The target is a YopX protein domain-containing protein: MNTTWRVWDGWQMYYWHDEDLSLELKGDNWTLWRDGCRVIVAESGDPNTVLMWGTGVQDEEGKTIYPADEVEYSERNLDQAFGGDGPAWIRKKKVIYLDSLDRHNVPNGIVRKLKVLGNTYEKGSAAE

The starting design is a 76-residue minibinder: SPPTFDSIIREAEQLLARTRKPQVRENLEILIRHTRYSQAQAAAAGGRSSRERRITRSAIRYFQKRLDRLREAARQ

Here is the predicted structure of the unmutated complex.
Amino acid sequence: MNTTWRVWDGWQMYYWHDEDLSLELKGDNWTLWRDGCRVIVAESGDPNTVLMWGTGVQDEEGKTIYPADEVEYSERNLDQAFGGDGPAWIRKKKVIYLDSLDRHNVPNGIVRKLKVLGNTYEKGSAAE
Amino acid sequence: SPPTFDSIIREAEQLLARTRKPQVRENLEILIRHTRYSQAQAAAAGGRSSRERRITRSAIRYFQKRLDRLREAARQ
């Protein structure tokens, strides 16, 4: 189990390393507290609220990759490696998710320049 | 005048009374509940230290931002 987390409260993202936050887990329910027990930031069941556990994988800049992140990376072009035409590396993007067994889809083959571009929650809320 | 827990709650209740959008209404009810909780915690703490006063001001700012966003959402 990864110990890093972030919470989307419908308006902004909070990370486990942000100041004065506490994540409380009670069975299937959770509460994100601020300043001890003084402020409820978000809790399970609130609309547009999502708790995300880190995948345990970092990008090349050391940023932990979470579900809903969009990542960009270069993947070794195996067709070219075995004599085909084309570039040696193919630039790709994907959205990270966890399946029902908590397995993530972070690229793990022959890849380089793995970088978090953003996430679907912040991008979806980015009105001008 | 600066916002207070009371002003945030009162204004959120006023907006709730005139807002018909179900999602905005649900978020206003949550805002009111969370603001009342923090108001009760601040009252119990008593404001005796500079730390407690800072926590109270920060909570008020947090809830005021949420209210402002819900006002905007209600207009859309």

The site spans strands and loops of the target, mainly W33 to E43, along with D9 to Y14 and D46 to N48. It offers nonpolar side chains such as W11, V39 and I40 among charged ones such as D9, R38 and E43. The binder meets it with helices 2 and 3.

All structures and binding effects here are computed, not measured in a laboratory. Each trial starts from the best design so far, and its mutations are kept only if it improves on that design.

Say we engineer Y37F, S58W and R66F into the binder: gain, loss or no real change? A large predicted loss, with no reliable bound structure. The mutations remove the groups that hydrogen-bond to the target's C37 backbone and R34 and form a salt bridge with its D9. Giving up these polar links together may be the cause.

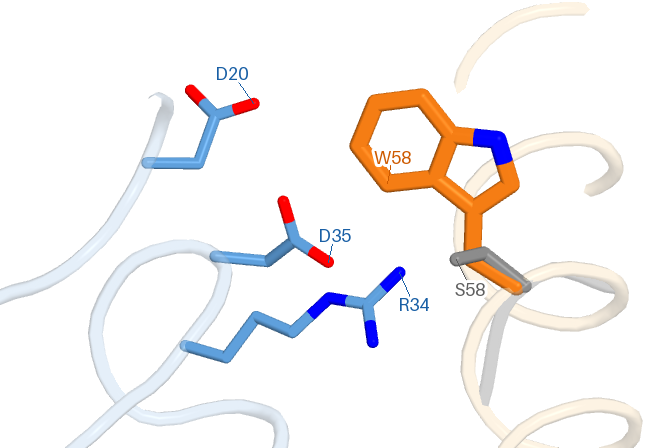
S58W overlaid on the earlier pose near target R34 and D35, with the old side chain gray, the new one orange and target residues blue. In every panel, a dashed line is a polar contact in that particular model; some don't hold up in repeat predictions, and the text doesn't count them.

Imagine a version that differs only by E26R, Q41H and I55N. How would its affinity compare? It is predicted to be lower. Binder R26 still rests on target P47, and H41 gains contact with target R38. But N55 loses isoleucine's contact with target D35, so a small polar side chain may cover this loop less well.

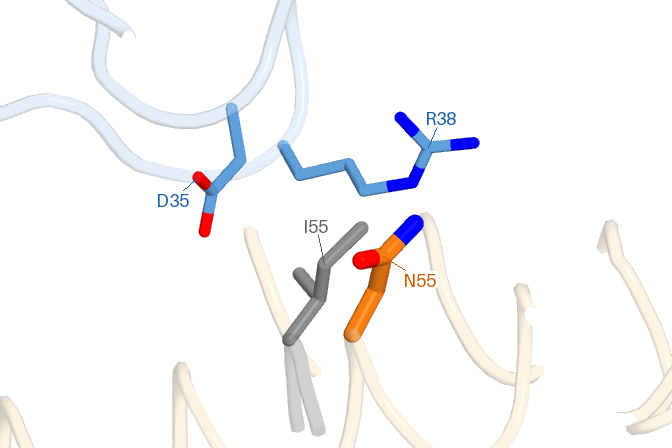
I55N beside target D35 and R38.

Do Q23K, Y62W and L70M weaken or strengthen the association? They are predicted to strengthen it, and all three are kept. On helix 3, W62 gives up tyrosine's hydrogen bond to the target's V41 backbone but lies against target R34 as well as V39 and V41. M70 settles against target W11, which leucine only grazes, while K23 stays marginal. Broader packing plausibly explains the gain.

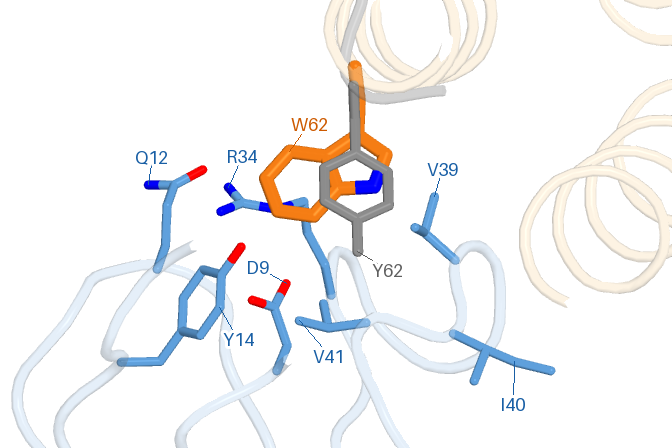
Y62W among target Y14, R34, V39 and V41.

Do S38V, I55M and R69I make the binder bind better? No, predicted binding is far worse, and its placement is uncertain. Valine lacks the hydroxyl that S38 offers the target's R38 backbone, and isoleucine cannot replace R69's hydrogen bond to target Q12. Methionine also changes the shape presented to R38, so any of the three could contribute.

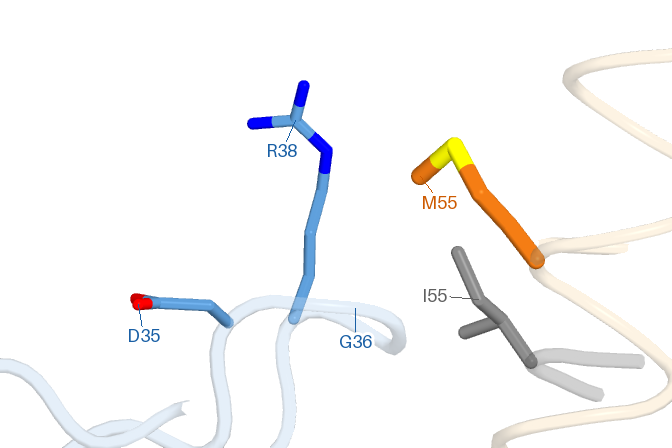
I55M near target D35, G36 and R38.

Gain, loss or no change from A45S, I55E and R66P? A large computed loss, leaving no dependable complex. Binder R66 reaches target D9, W11 and Y14 from helix 3. Proline removes that charge and reach and tends to break helices, making it a likely, though unproven, cause.

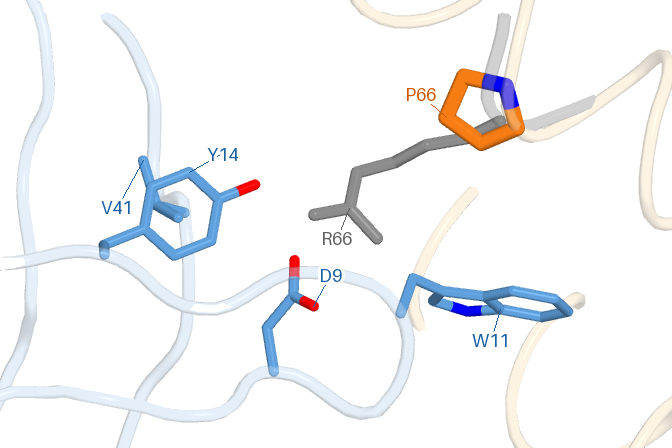
R66P overlaid on the earlier pose near target D9, W11 and Y14.

Say we introduce A59V and M70L: what happens to binding? A loss is predicted. V59 gains contact with target V39, and L70 still meets target W11. Elsewhere, binder W62 leaves target R34 and binder R69 loses its hydrogen bond to target Q12, suggesting an unfavorable adjustment along helix 3.

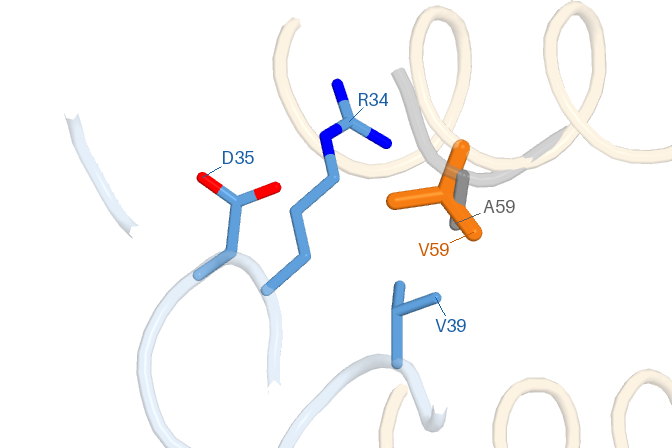
A59V near target R34, D35 and V39.

Imagine the binder with N27L, I30Y and R69Y. How would its affinity compare? Far lower in the prediction, with no clear binding position. Binder N27 and R69 both touch target W11, while I30 lies against target D46 and P47. The new rings may crowd these spots, and R69's bond to target Q12 is probably lost.

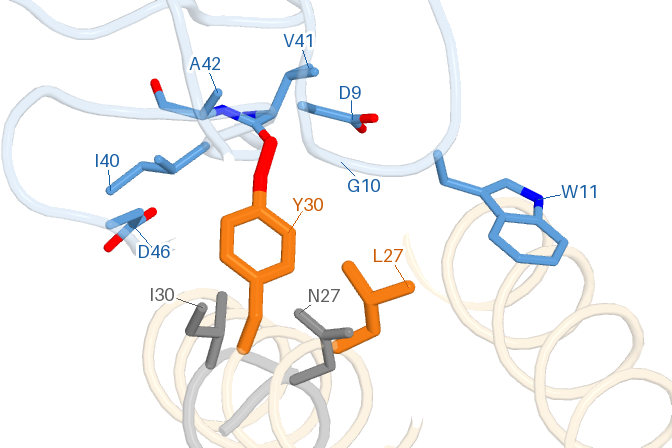
I30Y and N27L near target W11, A42 and D46.

Do I30L, S38H and E52D weaken or strengthen the association? They weaken it greatly in the model, and no trustworthy structure emerges. Binder S38 and E52 hold target R38 by its backbone and its charge, respectively. Histidine may be too bulky for the first job, and aspartate too short for the second.

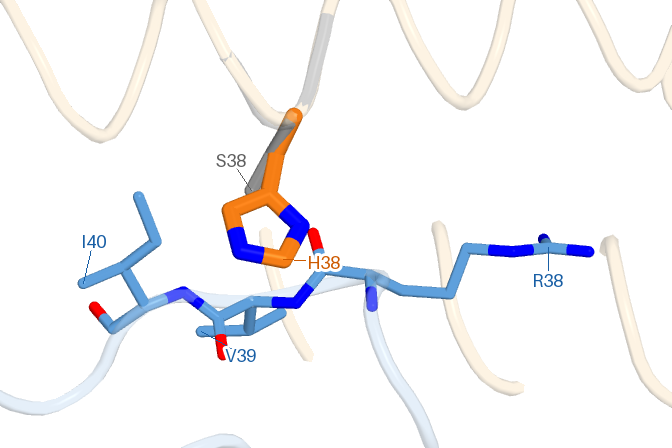
S38H overlaid on the earlier pose beside target R38, V39 and I40.

Do K23S, R33L and A45R improve binding? No, it is expected to be far worse, with the complex left unresolved. Leucine cannot keep binder R33's salt bridges to target E43 and D46. Position 45 sits near target R38, so an arginine there may add repulsion.

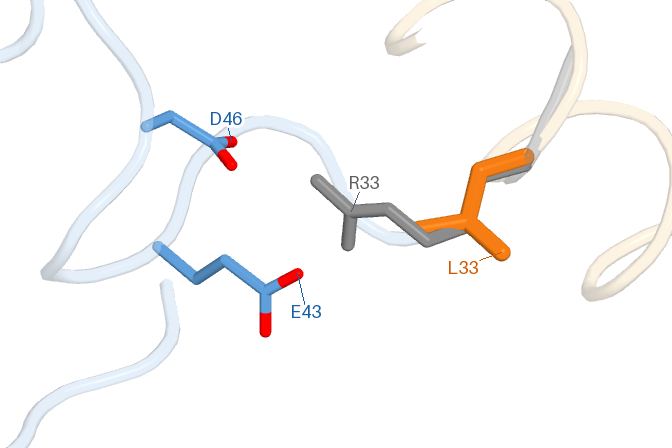
R33L overlaid on the earlier pose beside target E43 and D46.

Gain, loss or no change from K23E, E26S and R69N? No real change is predicted, so the best design so far stands. E23 gains a hydrogen bond to target N48, S26 nearly loses touch with target P47, and N69 keeps target W11 but drops the bond to Q12. With new contacts from binder I55 and T56, these changes may cancel out.

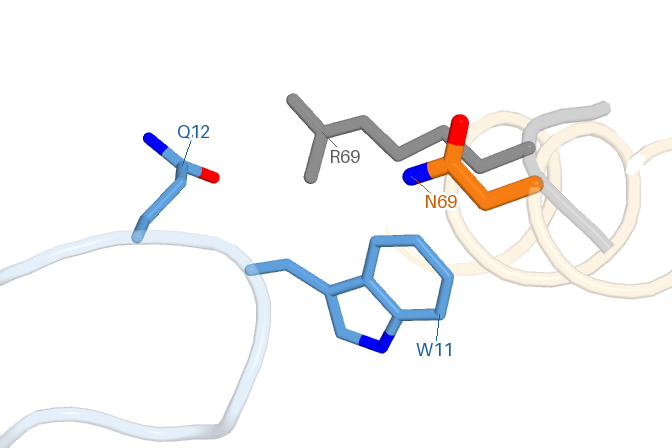
R69N beside target W11 and Q12.

Say we build in S38D, A45D and W62F: does binding rise, fall or hold? It is predicted to fall sharply, even though D38 forms a salt bridge with target R38. The smaller F62 keeps target V41 but loses R34 and V39, and binder H34 and Y37 lose hydrogen bonds. A new charge pair apparently cannot make up for that.

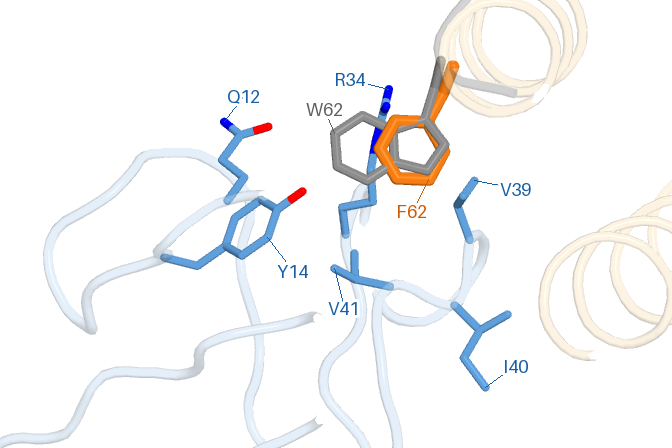
W62F among target R34, V39 and V41.

Imagine a version carrying N27A, H34R and R48G. How would its affinity compare? It is predicted to be higher, and this becomes the best design so far. Binder R34 keeps histidine's contact with target I40 and forms salt bridges with E43 and D46, so its length and charge seem to suit this acidic patch. A27 still touches target W11, and loop position 48 makes no lasting contact, though either could contribute.

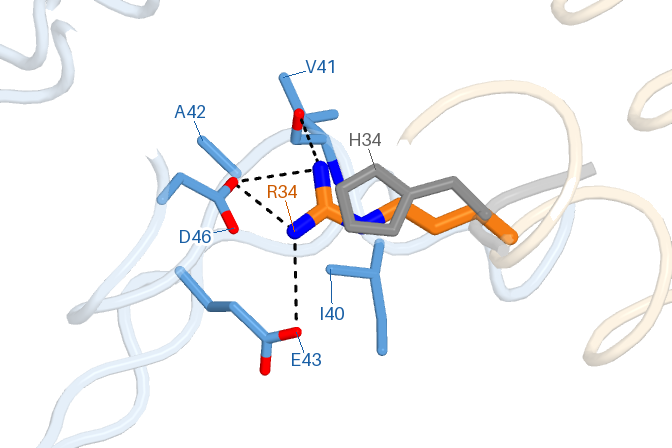
H34R near target I40, V41, E43 and D46.

Do A45L and A59V weaken or strengthen the association? They strengthen the modelled association, and both are kept. Where the alanines hardly reach, L45 now lies against target R38 and V59 against target V39. Binder Y37 and S38 also regain hydrogen bonds to the target's backbone. A59V appears earlier in a losing pair, so its effect may depend on context or be outweighed by its partner's.

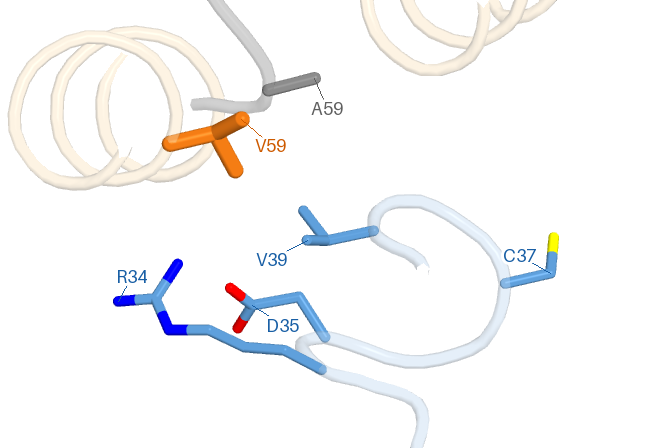
A59V near target D35, C37 and V39.

Do A27M, R34Y and A73L make the binder bind better? No, computed binding is far worse, with no convincing arrangement. Tyrosine lacks the charge that binder R34 presents to target E43 and D46. Both alanines already touch target W11, so larger side chains may crowd it.

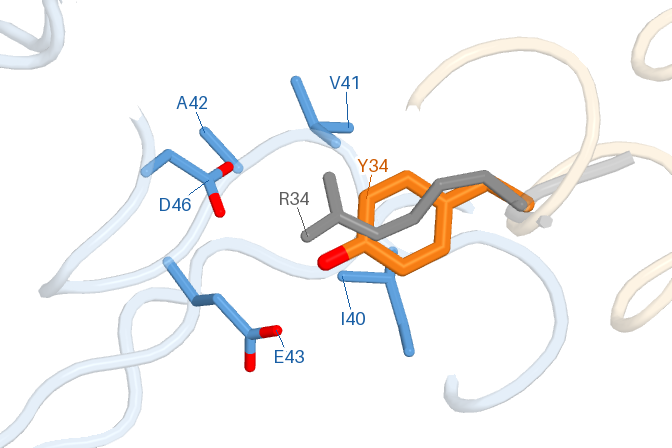
Binder R34Y overlaid on the earlier pose near target I40, E43 and D46.

Gain, loss or no change from E52Q and W62Y? A large predicted loss, and the binder cannot be reliably placed. Glutamine removes the charge paired with target R38, and tyrosine offers less surface to target Y14, R34, V39 and V41. The starting design docks with Y62, which casts suspicion on the lost charge without isolating it.

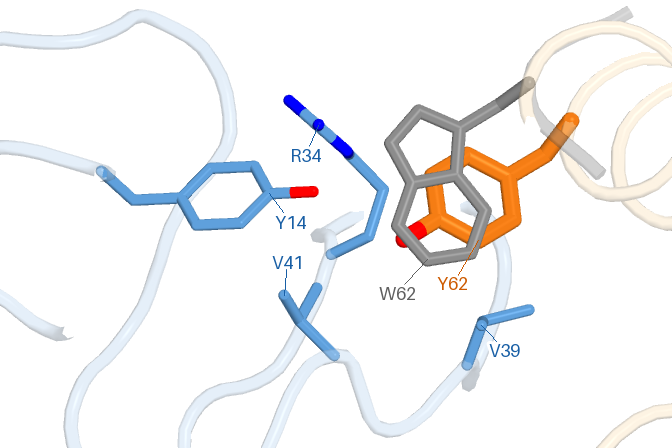
W62Y among target Y14, R34, V39 and V41.

Say we engineer in E26F, I30F and F63R: what becomes of binding? The prediction is a large loss, without a credible complex. Two rings may be too much bulk beside target P47, while arginine puts a charge where binder F63 meets the target's nonpolar V39.

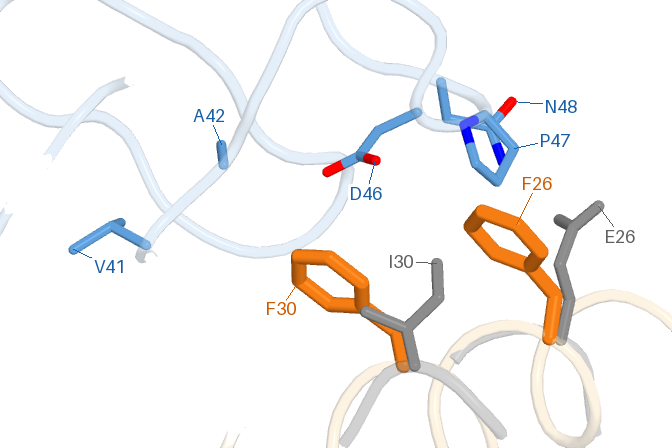
I30F and E26F overlaid on the earlier pose near target D46, P47 and N48.

Imagine the binder with R34N, E52F and V59I. How would its affinity compare? It is expected to be far lower, and the bound geometry is unclear. The first two mutations remove the charges paired with target E43, D46 and R38, which probably matters more than the extra carbon beside target V39.

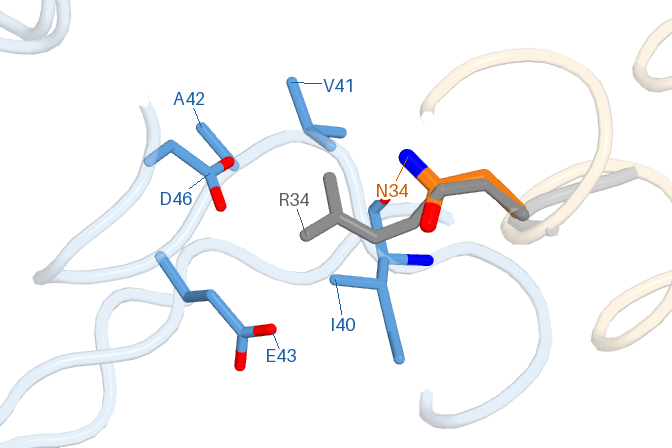
Binder R34N overlaid on the earlier pose near target I40, E43 and D46.

Do Y37I and Q41R weaken or strengthen the association? They are predicted to weaken it. I37 loses tyrosine's contacts with target W33, I40 and the C37 backbone. Binder R41 takes over at W33 and C37, but the exchange seems incomplete, and binder L45, I55 and S58 lose contacts too.

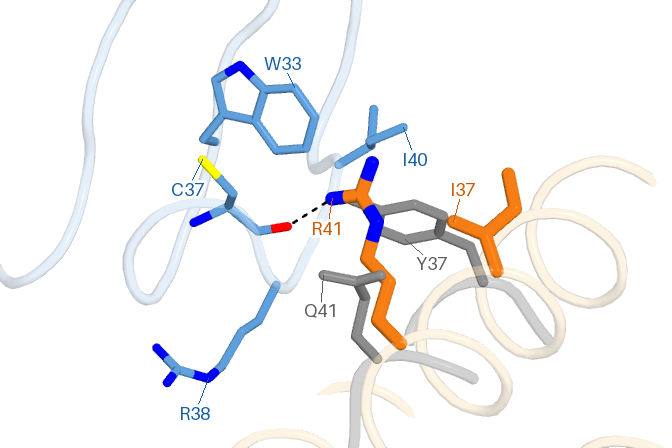
Q41R and Y37I near target W33, C37, R38 and I40.

The best design overall carries Q23K, N27A, H34R, A45L, R48G, A59V, Y62W and L70M, and is predicted to bind far better than the start: SPPTFDSIIREAEQLLARTRKPKVREALEILIRRTRYSQAQAAALGGGSSRERRITRSVIRWFQKRLDRMREAARQ

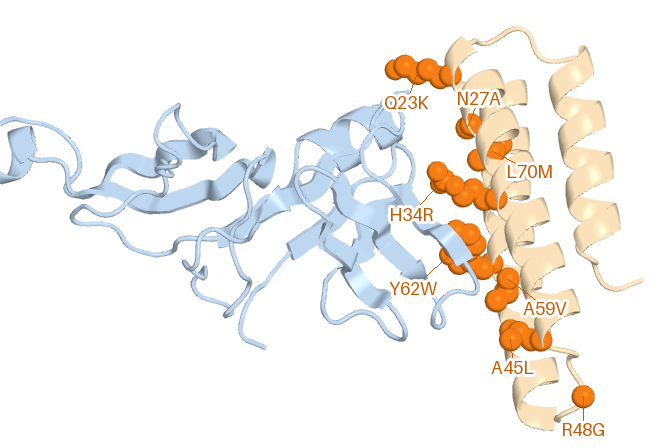
The final complex, with the target pale blue, the binder pale orange and side chains that differ from the start as orange spheres.

Because the mutations come in groups, lessons about single positions are inferences. The predictions favor matched charges: binder R34 facing target E43 and D46, binder E52 facing target R38, and binder R66 facing target D9. They also favor broad packing, with tryptophan at binder position 62 across the target's strands, nonpolar V59 and F63 on target V39, and L45 and I55 along target R38. Around target W11, they favor small A27 and A73 beside flexible M70. On helix 2, they favor keeping Y37 and S38, whose hydroxyls can bond to the target's backbone.

They disfavor removing those paired charges, replacing the binder's small S38, putting aromatic bulk at its position 30, placing polar or charged side chains at 55 or 63, and introducing proline into helix 3.